The target was a HIRAN domain-containing protein.

Its sequence was: MIMQFHDSDETIHIPPQDIFEDLLDQVEKLQTQVDELKRLQYSNSSNARDVFLYGCELAGSQYLDLADHVVPKLHEDDPLVLMREPNNQYDEHAISVYTTGGLKLGYLPRNNNLILSRLMDEGNLLFGKTKTFHWDGKSLYLIVKVYMRA

The starting minibinder was: MSDRERAKFLARKIAENASEAPDDEDKMLELLLQFGVVTGDEELIRHAVENYSDEDADEFLARYRRARQ

The predicted pose of the binder on its target:
């Protein structure tokens, strides 16, 4: 047994290097944003001020593999992580929306995301909170309240 | 004040204006133009002129580019 083991045969295939590095980078960025939002919630009871910007309807959830069981996991005023996707091939201003558990829900709508994307690119902390949500038979309907920590 | 510090100040003012005085389009134009100039962001400058003013955005950008040289 020791003279013959299968450690090389059990090696997990690594995806092509550029795709693997992109996936790792996205996971790291998402985890960093989740950690920052959690720290914000703990410090929010001191002198931090959250400025409400506007409410909007989540876009693009129909292109994600979501199902109606996601709605029971959502609660009103749950924090939502906003992540910039500057390399998004459909929208260079794209801002994706995640739960704090790392589930991608969709995107902020294109019609208002230029200004928000520039605020985020300058290093300002933007985040969302849930307002209203339900499954509309095909995708997640979600109203997101967008805030900036000033 | 450094450009970085000025950009952060302007970002806060943009957010406050959007929240507290969304109908004050003249103030939003002023803030977005200052922010776009400080950050060198011509797309944002164009957006601001097109959406918050009656000015010709192409003419405004031509003046902006000349002033930067």
């Amino acid at each position: 047994m020791i003279m013959q083991f299968h450690d090389s045969d059990e090696t997990i295939h690594i995806p092509p290097q550029d795709i693997f590095e992109d996936l790792l980078d996205q996971v790291e960025k998402l985890q960093t944003q989740v950690d920052e939002l959690k720290r914000l919630q703990y410090s929010n009871s001191s002198n931090a001020r959250d400025v409400f910007l506007y409410g909007c309807e989540l876009a693009g959830s129909q292109y994600l593999d979501l199902a109606d069981h996601v709605v029971p996991k959502l609660h009103e005023d749950d924090p939502l992580v906003l992540m910039r996707e500057p390399n998004n091939q459909y929208d260079e201003h794209a801002i994706s929306v995640y739960t704090t558990g790392g589930l991608k829900l969709g995107y902020l709508p294109r019609n208002n995301n230029l200004i928000l994307s520039r605020l985020m690119d300058e290093g300002n902390l933007l985040f969302g909170k849930t307002k209203t949500f339900h499954w509309d038979g095909k995708s997640l309907y979600l109203i997101v309240k967008v805030y900036m920590r000033a | 004040m450094s450009d970085r510090e000025r950009a952060k100040f302007l970002a806060r003012k943009i957010a406050e204006n959007a929240s507290e005085a969304p109908d004050d389009e003249d103030k939003m134009l002023e803030l977005l133009l200052q922010f776009g100039v400080v950050t060198g962001d011509e797309e944002l400058i164009r957006h601001a002129v097109e959406n918050y003013s009656d000015e010709d955005a192409d003419e405004f950008l031509a003046r902006y580019r000349r002033a930067r040289q």

Every structure and effect described here was predicted by a structural model, and none has been verified by measurement.

The first mutant carried T39R, in the binder's second helix, where threonine rested against the target's E122. The substitution was predicted to destabilize the complex severely, and no reliable binding geometry emerged. Arginine beside glutamate looks attractive on paper, but the site may have lacked room for so long a side chain. The starting design remained the current lead.

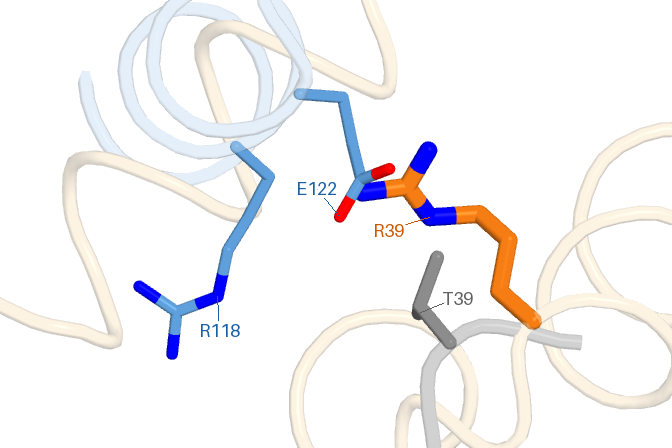
T39R overlaid on the earlier pose, with the old side chain in gray, the new one in orange and target residues R118 and E122 in blue. The close-ups each come from a single predicted structure, whose polar contacts are dashed; the text goes by what most predictions agree on, which may be fewer bonds.

In the first helix, S19D replaced a serine that hydrogen-bonded to the backbone of the target's F52. Predicted affinity decreased. The aspartate lay against target V51, as the binder's A15 now did too, but the hydrogen bond was gone. A hydroxyl can donate a hydrogen bond and a carboxylate cannot, which may explain the loss.

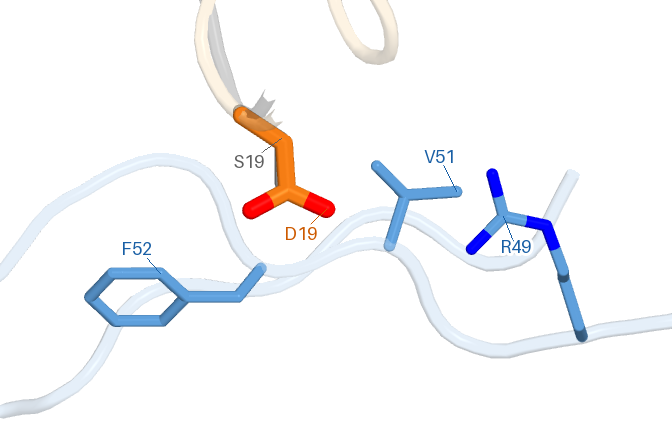
S19D with target residues R49, V51 and F52.

On the same helix, I14M changed an isoleucine that only grazed the target's I115. The calculation strongly disfavored this mutant and could not place it with confidence. So faint a contact hardly explains that result; perhaps the branched isoleucine was supporting the binder's own fold.

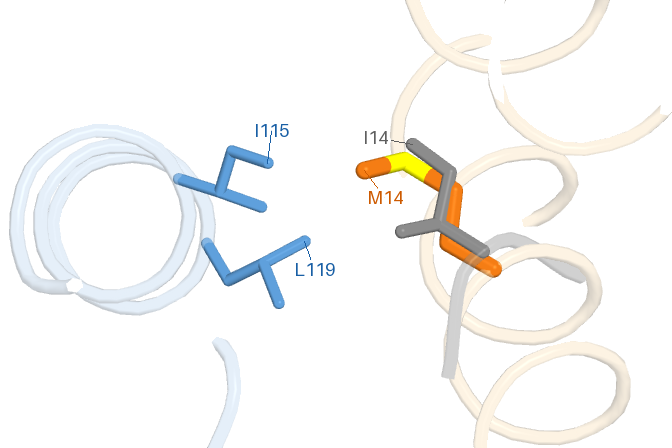
I14M overlaid on the earlier pose, near target I115 and L119.

One residue along, A15Q put glutamine in place of an alanine that sat against the target's M148. This mutant was expected to be a much weaker binder, and its position on the target was uncertain. A likely reason is that a longer, polar side chain fitted poorly against a hydrophobic surface that had accommodated a methyl group.

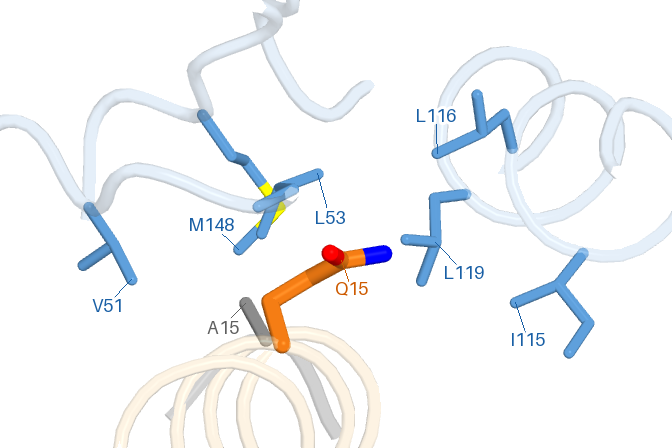
A15Q on the earlier pose, among target V51, L53, I115, L116, L119 and M148.

E43Q took us to the third helix. On the target, this glutamate formed a salt bridge with R118, hydrogen-bonded to H93 and touched L114, while lying close to the negative charge of E92. The modelled interaction got weaker, with no dependable structure to inspect. Giving up the salt bridge presumably cost more than relieving the repulsion returned.

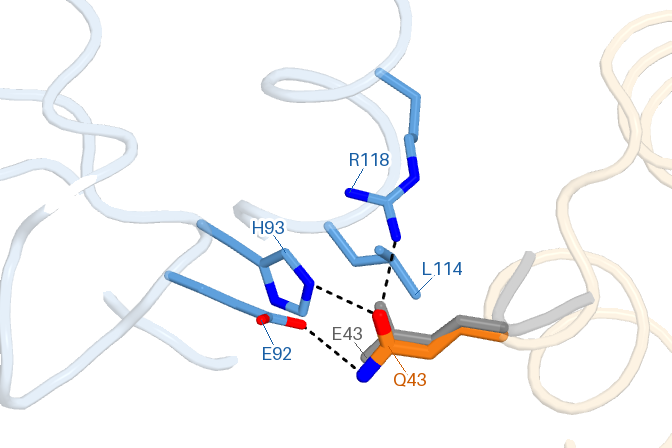
E43Q with target residues E92, H93, L114 and R118.

A turn further along, H47L replaced a histidine lying across the target's L114 and I115. Predicted affinity fell sharply, and the mutant found no convincing placement. Leucine would seem a natural partner for those residues, so the histidine's flat shape or its polarity may have mattered more than hydrophobicity alone.

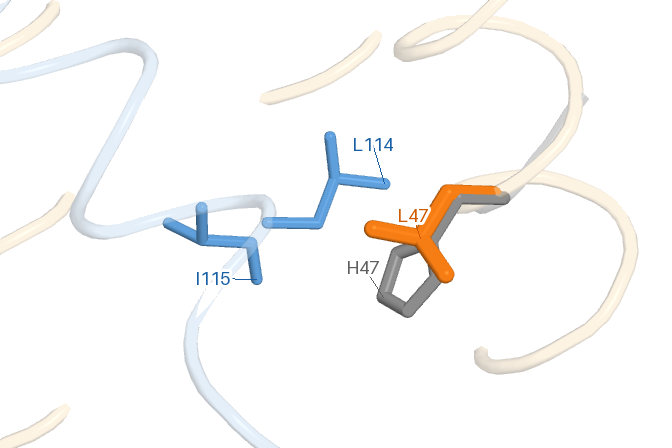
H47L overlaid on the earlier pose, beside target L114 and I115.

Back in the first helix, A18M lengthened an alanine that just brushed the target's L53. This substitution was predicted to stabilize the complex. The methionine made light contact with target L53, Y54, I115 and L116, suggesting that its flexible, nonpolar chain reached into space that alanine had left empty. The mutant became the current lead, and M18 was carried forward.

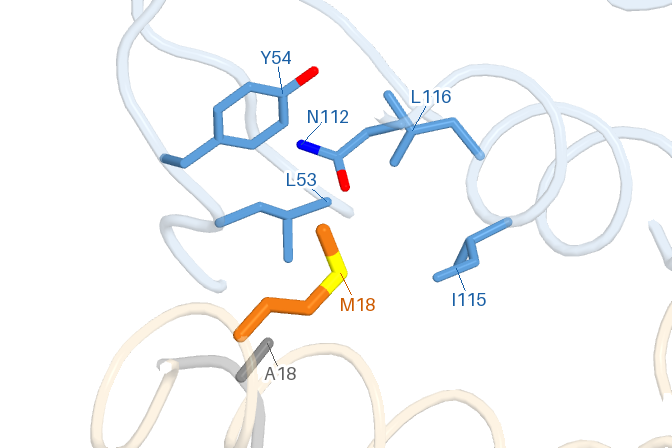
A18M with target residues L53, Y54, N112, I115 and L116.

Next door, S19V exchanged the serine bonded to the backbone of target F52 for valine. Relative to the current lead, the modelled interaction became far weaker, and the binding arrangement was left unresolved. Valine has no hydroxyl, so it probably forfeited the hydrogen bond while crowding a polar backbone group.

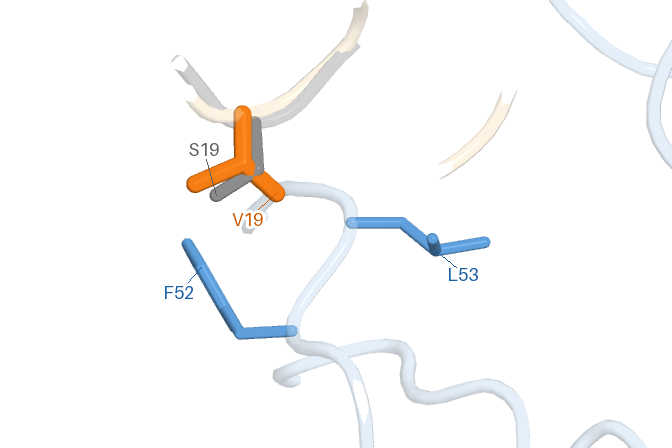
S19V on the earlier pose, beside target F52 and L53.

A15V made a small addition to the first-helix alanine, which in the current lead touched both V51 and M148 of the target. It was heavily disfavored by the calculation. Valine kept those partners and reached target L53, but the whole binder shifted. Its F9 met target V34 and its L44 settled against target L114, while its F35 lost target L119. The extra bulk apparently pushed the binder out of position, and the new contacts did not compensate.

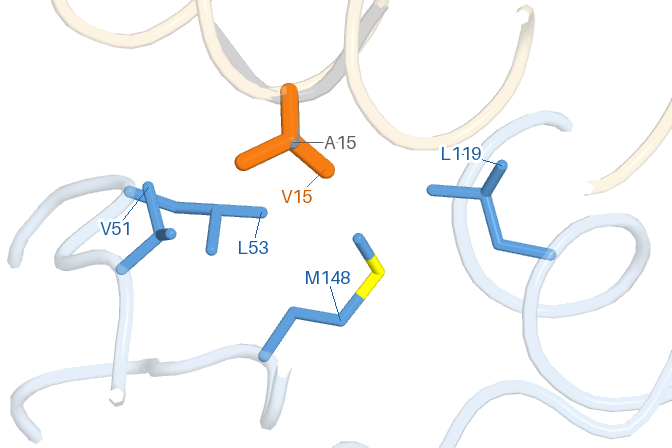
A15V with target V51, L53, L119 and M148, the old binder superimposed on the new pose.

A15K offered a long, flexible, charged side chain at that same spot against target V51 and M148. Predicted affinity dropped steeply, and no trustworthy complex was obtained. Lysine probably added the cost of burying a charge to the problem of finding room.

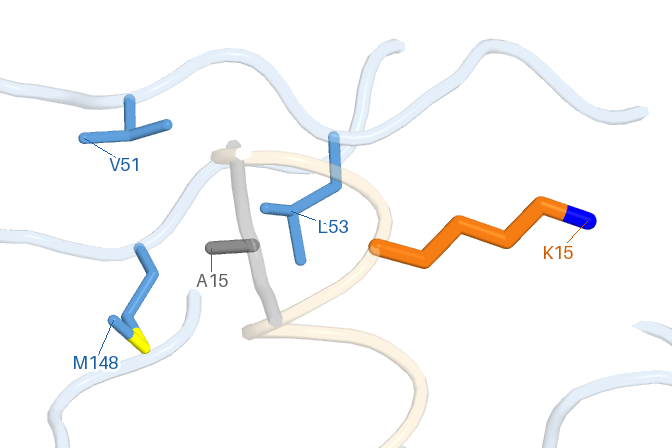
A15K on the earlier pose, with target V51, L53 and M148.

In the loop between the second and third helices, D41L replaced an aspartate that leaned on the target's R118 and formed a salt bridge with it. The change was predicted to destabilize the complex greatly, and the binder could not be reliably positioned. Leucine is roughly the shape of aspartate, which points to the lost charge as the likely cause.

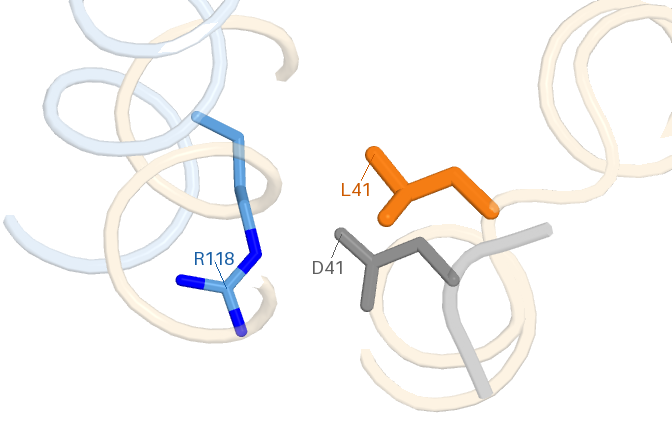
D41L overlaid on the earlier pose, next to target R118.

A11H introduced a ring into the first helix, where alanine had only skimmed the target's L119, N124 and M148. This mutant was expected to bind much more weakly. Histidine did contact target L119, E122 and N124, and even hydrogen-bonded to N124, but the binder moved. Its M18, S19 and L44 gained packing against target L53, F52 and L114, respectively, whereas its F35 lost target L119 and its T39 lost target E122. The ring seems to have made its contacts at the expense of the second helix.

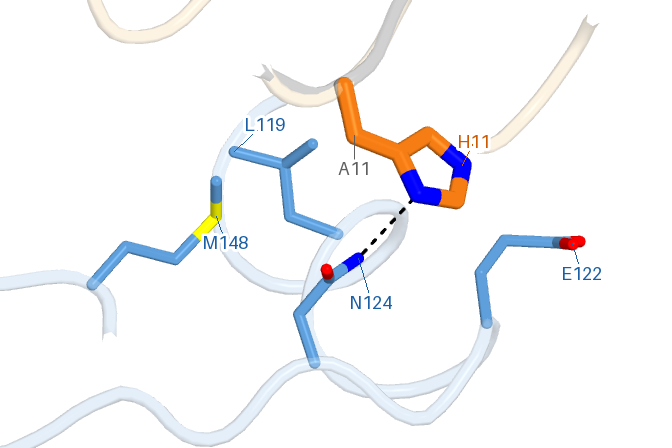
A11H with target residues L119, E122, N124 and M148.

In that second helix, F35K replaced the phenylalanine that covered the target's L119 and E122. The calculation disfavored it by a wide margin and gave no clear binding mode. Lysine could in principle have paired with the glutamate, but it was probably a poor substitute for a broad aromatic face against the leucine.

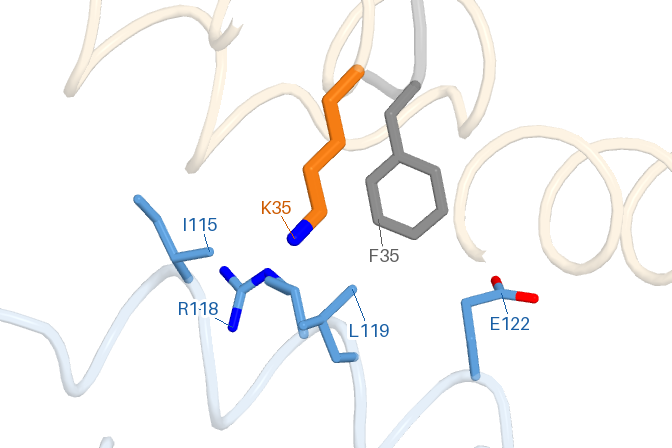
F35K on the earlier pose, with target I115, R118, L119 and E122.

L44Y enlarged a third-helix leucine that made only glancing contact with the target's L114 in the current lead. The modelled interaction weakened greatly, leaving the new contacts uncertain. The old contact offers little explanation, although a rigid tyrosine ring might have crowded either the target or the binder's own helices.

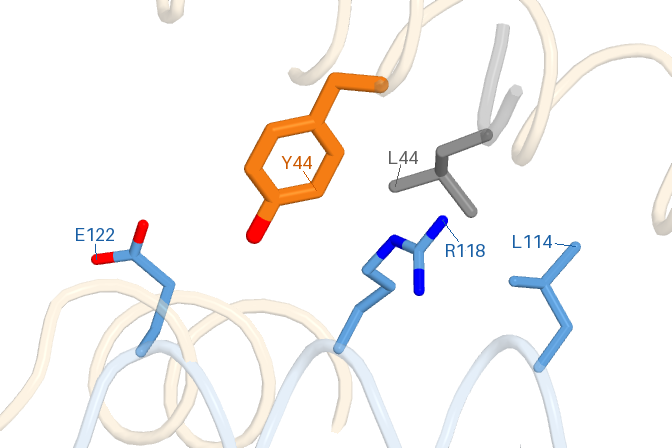
L44Y overlaid on the earlier pose, near target L114, R118 and E122.

S19K returned to the first-helix serine and its hydrogen bond with the backbone of target F52. A large decrease in affinity was predicted, with no well-defined complex. Lysine can donate hydrogen bonds, but from much farther out. Taken with aspartate and valine, this suggested that the site needed both the small size and the hydroxyl of serine.

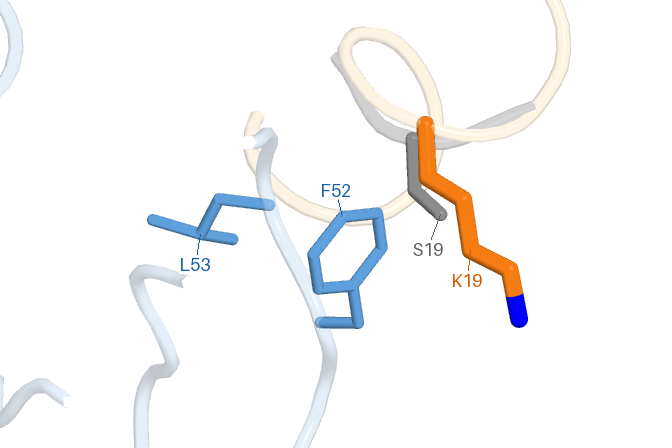
S19K on the earlier pose, with target F52 and L53.

H47L was then tried with M18 present, again removing the third-helix histidine from the target's L114 and I115. It was expected to be a weaker binder than the current lead. Leucine held only target L114, and the binder repositioned. Its A11 picked up target M148 and its A15 and M18 pressed against target L53, while its R12 lost target A150 and its A15 lost target M148. By spanning L114 and I115 on the target, histidine may have helped set the angle of the entire binder.

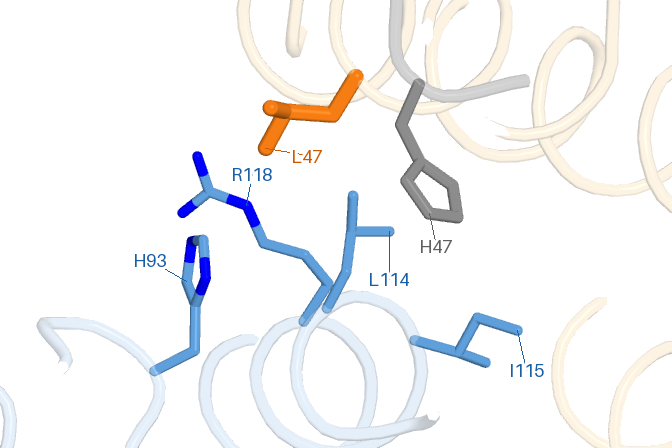
H47L with target residues H93, L114, I115 and R118.

A15M placed a flexible, nonpolar side chain where the first-helix alanine met target V51 and M148. It was predicted to be strongly destabilizing, and no credible placement resulted. Methionine matched the hydrophobic character of this patch, so size was the simplest explanation it shared with glutamine, valine and lysine.

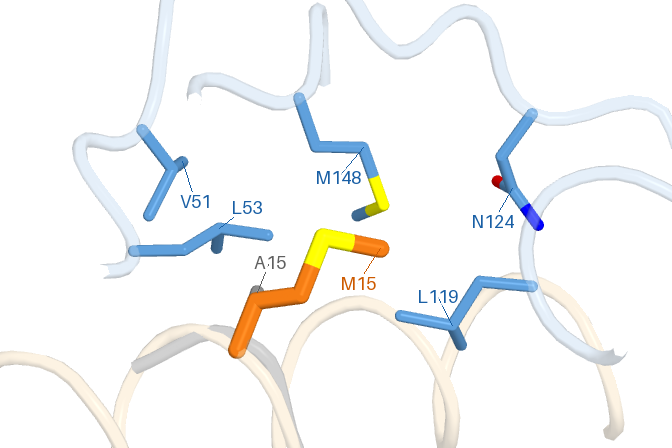
A15M on the earlier pose, among target V51, L53, L119, N124 and M148.

V37A trimmed a second-helix valine that had no persistent contact with the target. Predicted affinity increased. Alanine made no lasting contact either, but the binder's M18 now sat more firmly against target L53. The contacts at position 37 cannot explain the gain; a subtle repacking within the binder may have seated the first helix better. This mutant became the current lead.

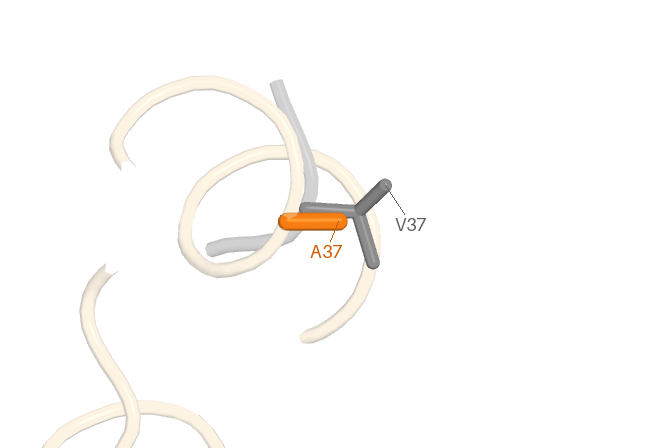
V37A in the binder, with no target residue near enough to be drawn.

The best design overall thus combined A18M and V37A, and it was expected to be a much stronger binder than the starting design. Its interface was modelled with confidence.

Its sequence was: MSDRERAKFLARKIAENMSEAPDDEDKMLELLLQFGAVTGDEELIRHAVENYSDEDADEFLARYRRARQ

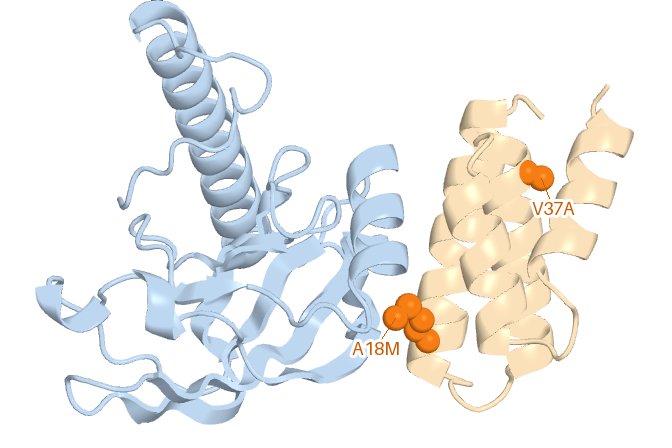
The whole final complex, with the target in pale blue, the binder in pale orange and the side chains changed by A18M and V37A as orange spheres.

So what did this target want from a binder? Along the first helix, the predictions favored a close match of side-chain size to the available space. That meant alanine at 15 against target V51 and M148, alanine at 11, a longer nonpolar methionine at 18 reaching target L53, and serine at 19 bonding to the backbone of target F52. Polar contacts bordered this patch in the final model, where the binder's E16 and E20 formed salt bridges with target R49 and its K8 hydrogen-bonded to the backbone of target G123. Its R12 rested on target A150, despite the nearby positive charge of target R49. Those border positions were never varied, so their importance remained untested.

On the second helix, the calculation favored aromatic F35 over the target's R118, L119 and E122, and compact T39 beside target E122, with the binder's unvaried L32 covering target I115. Away from the interface, it preferred alanine to valine at 37. In the loop and third helix, it favored negative charges at 41 and 43 around target R118, leucine over tyrosine at 44, and histidine at 47 across target L114 and I115.

The predictions argued against adding bulk at binder positions 11 and 15, replacing the serine at 19, neutralizing the acids at 41 and 43, or placing long positive side chains at 35 and 39 simply because a target glutamate lay nearby. They favored added contact where it left the rest of the interface in place, and disfavored it wherever it came with a shift of the whole binder.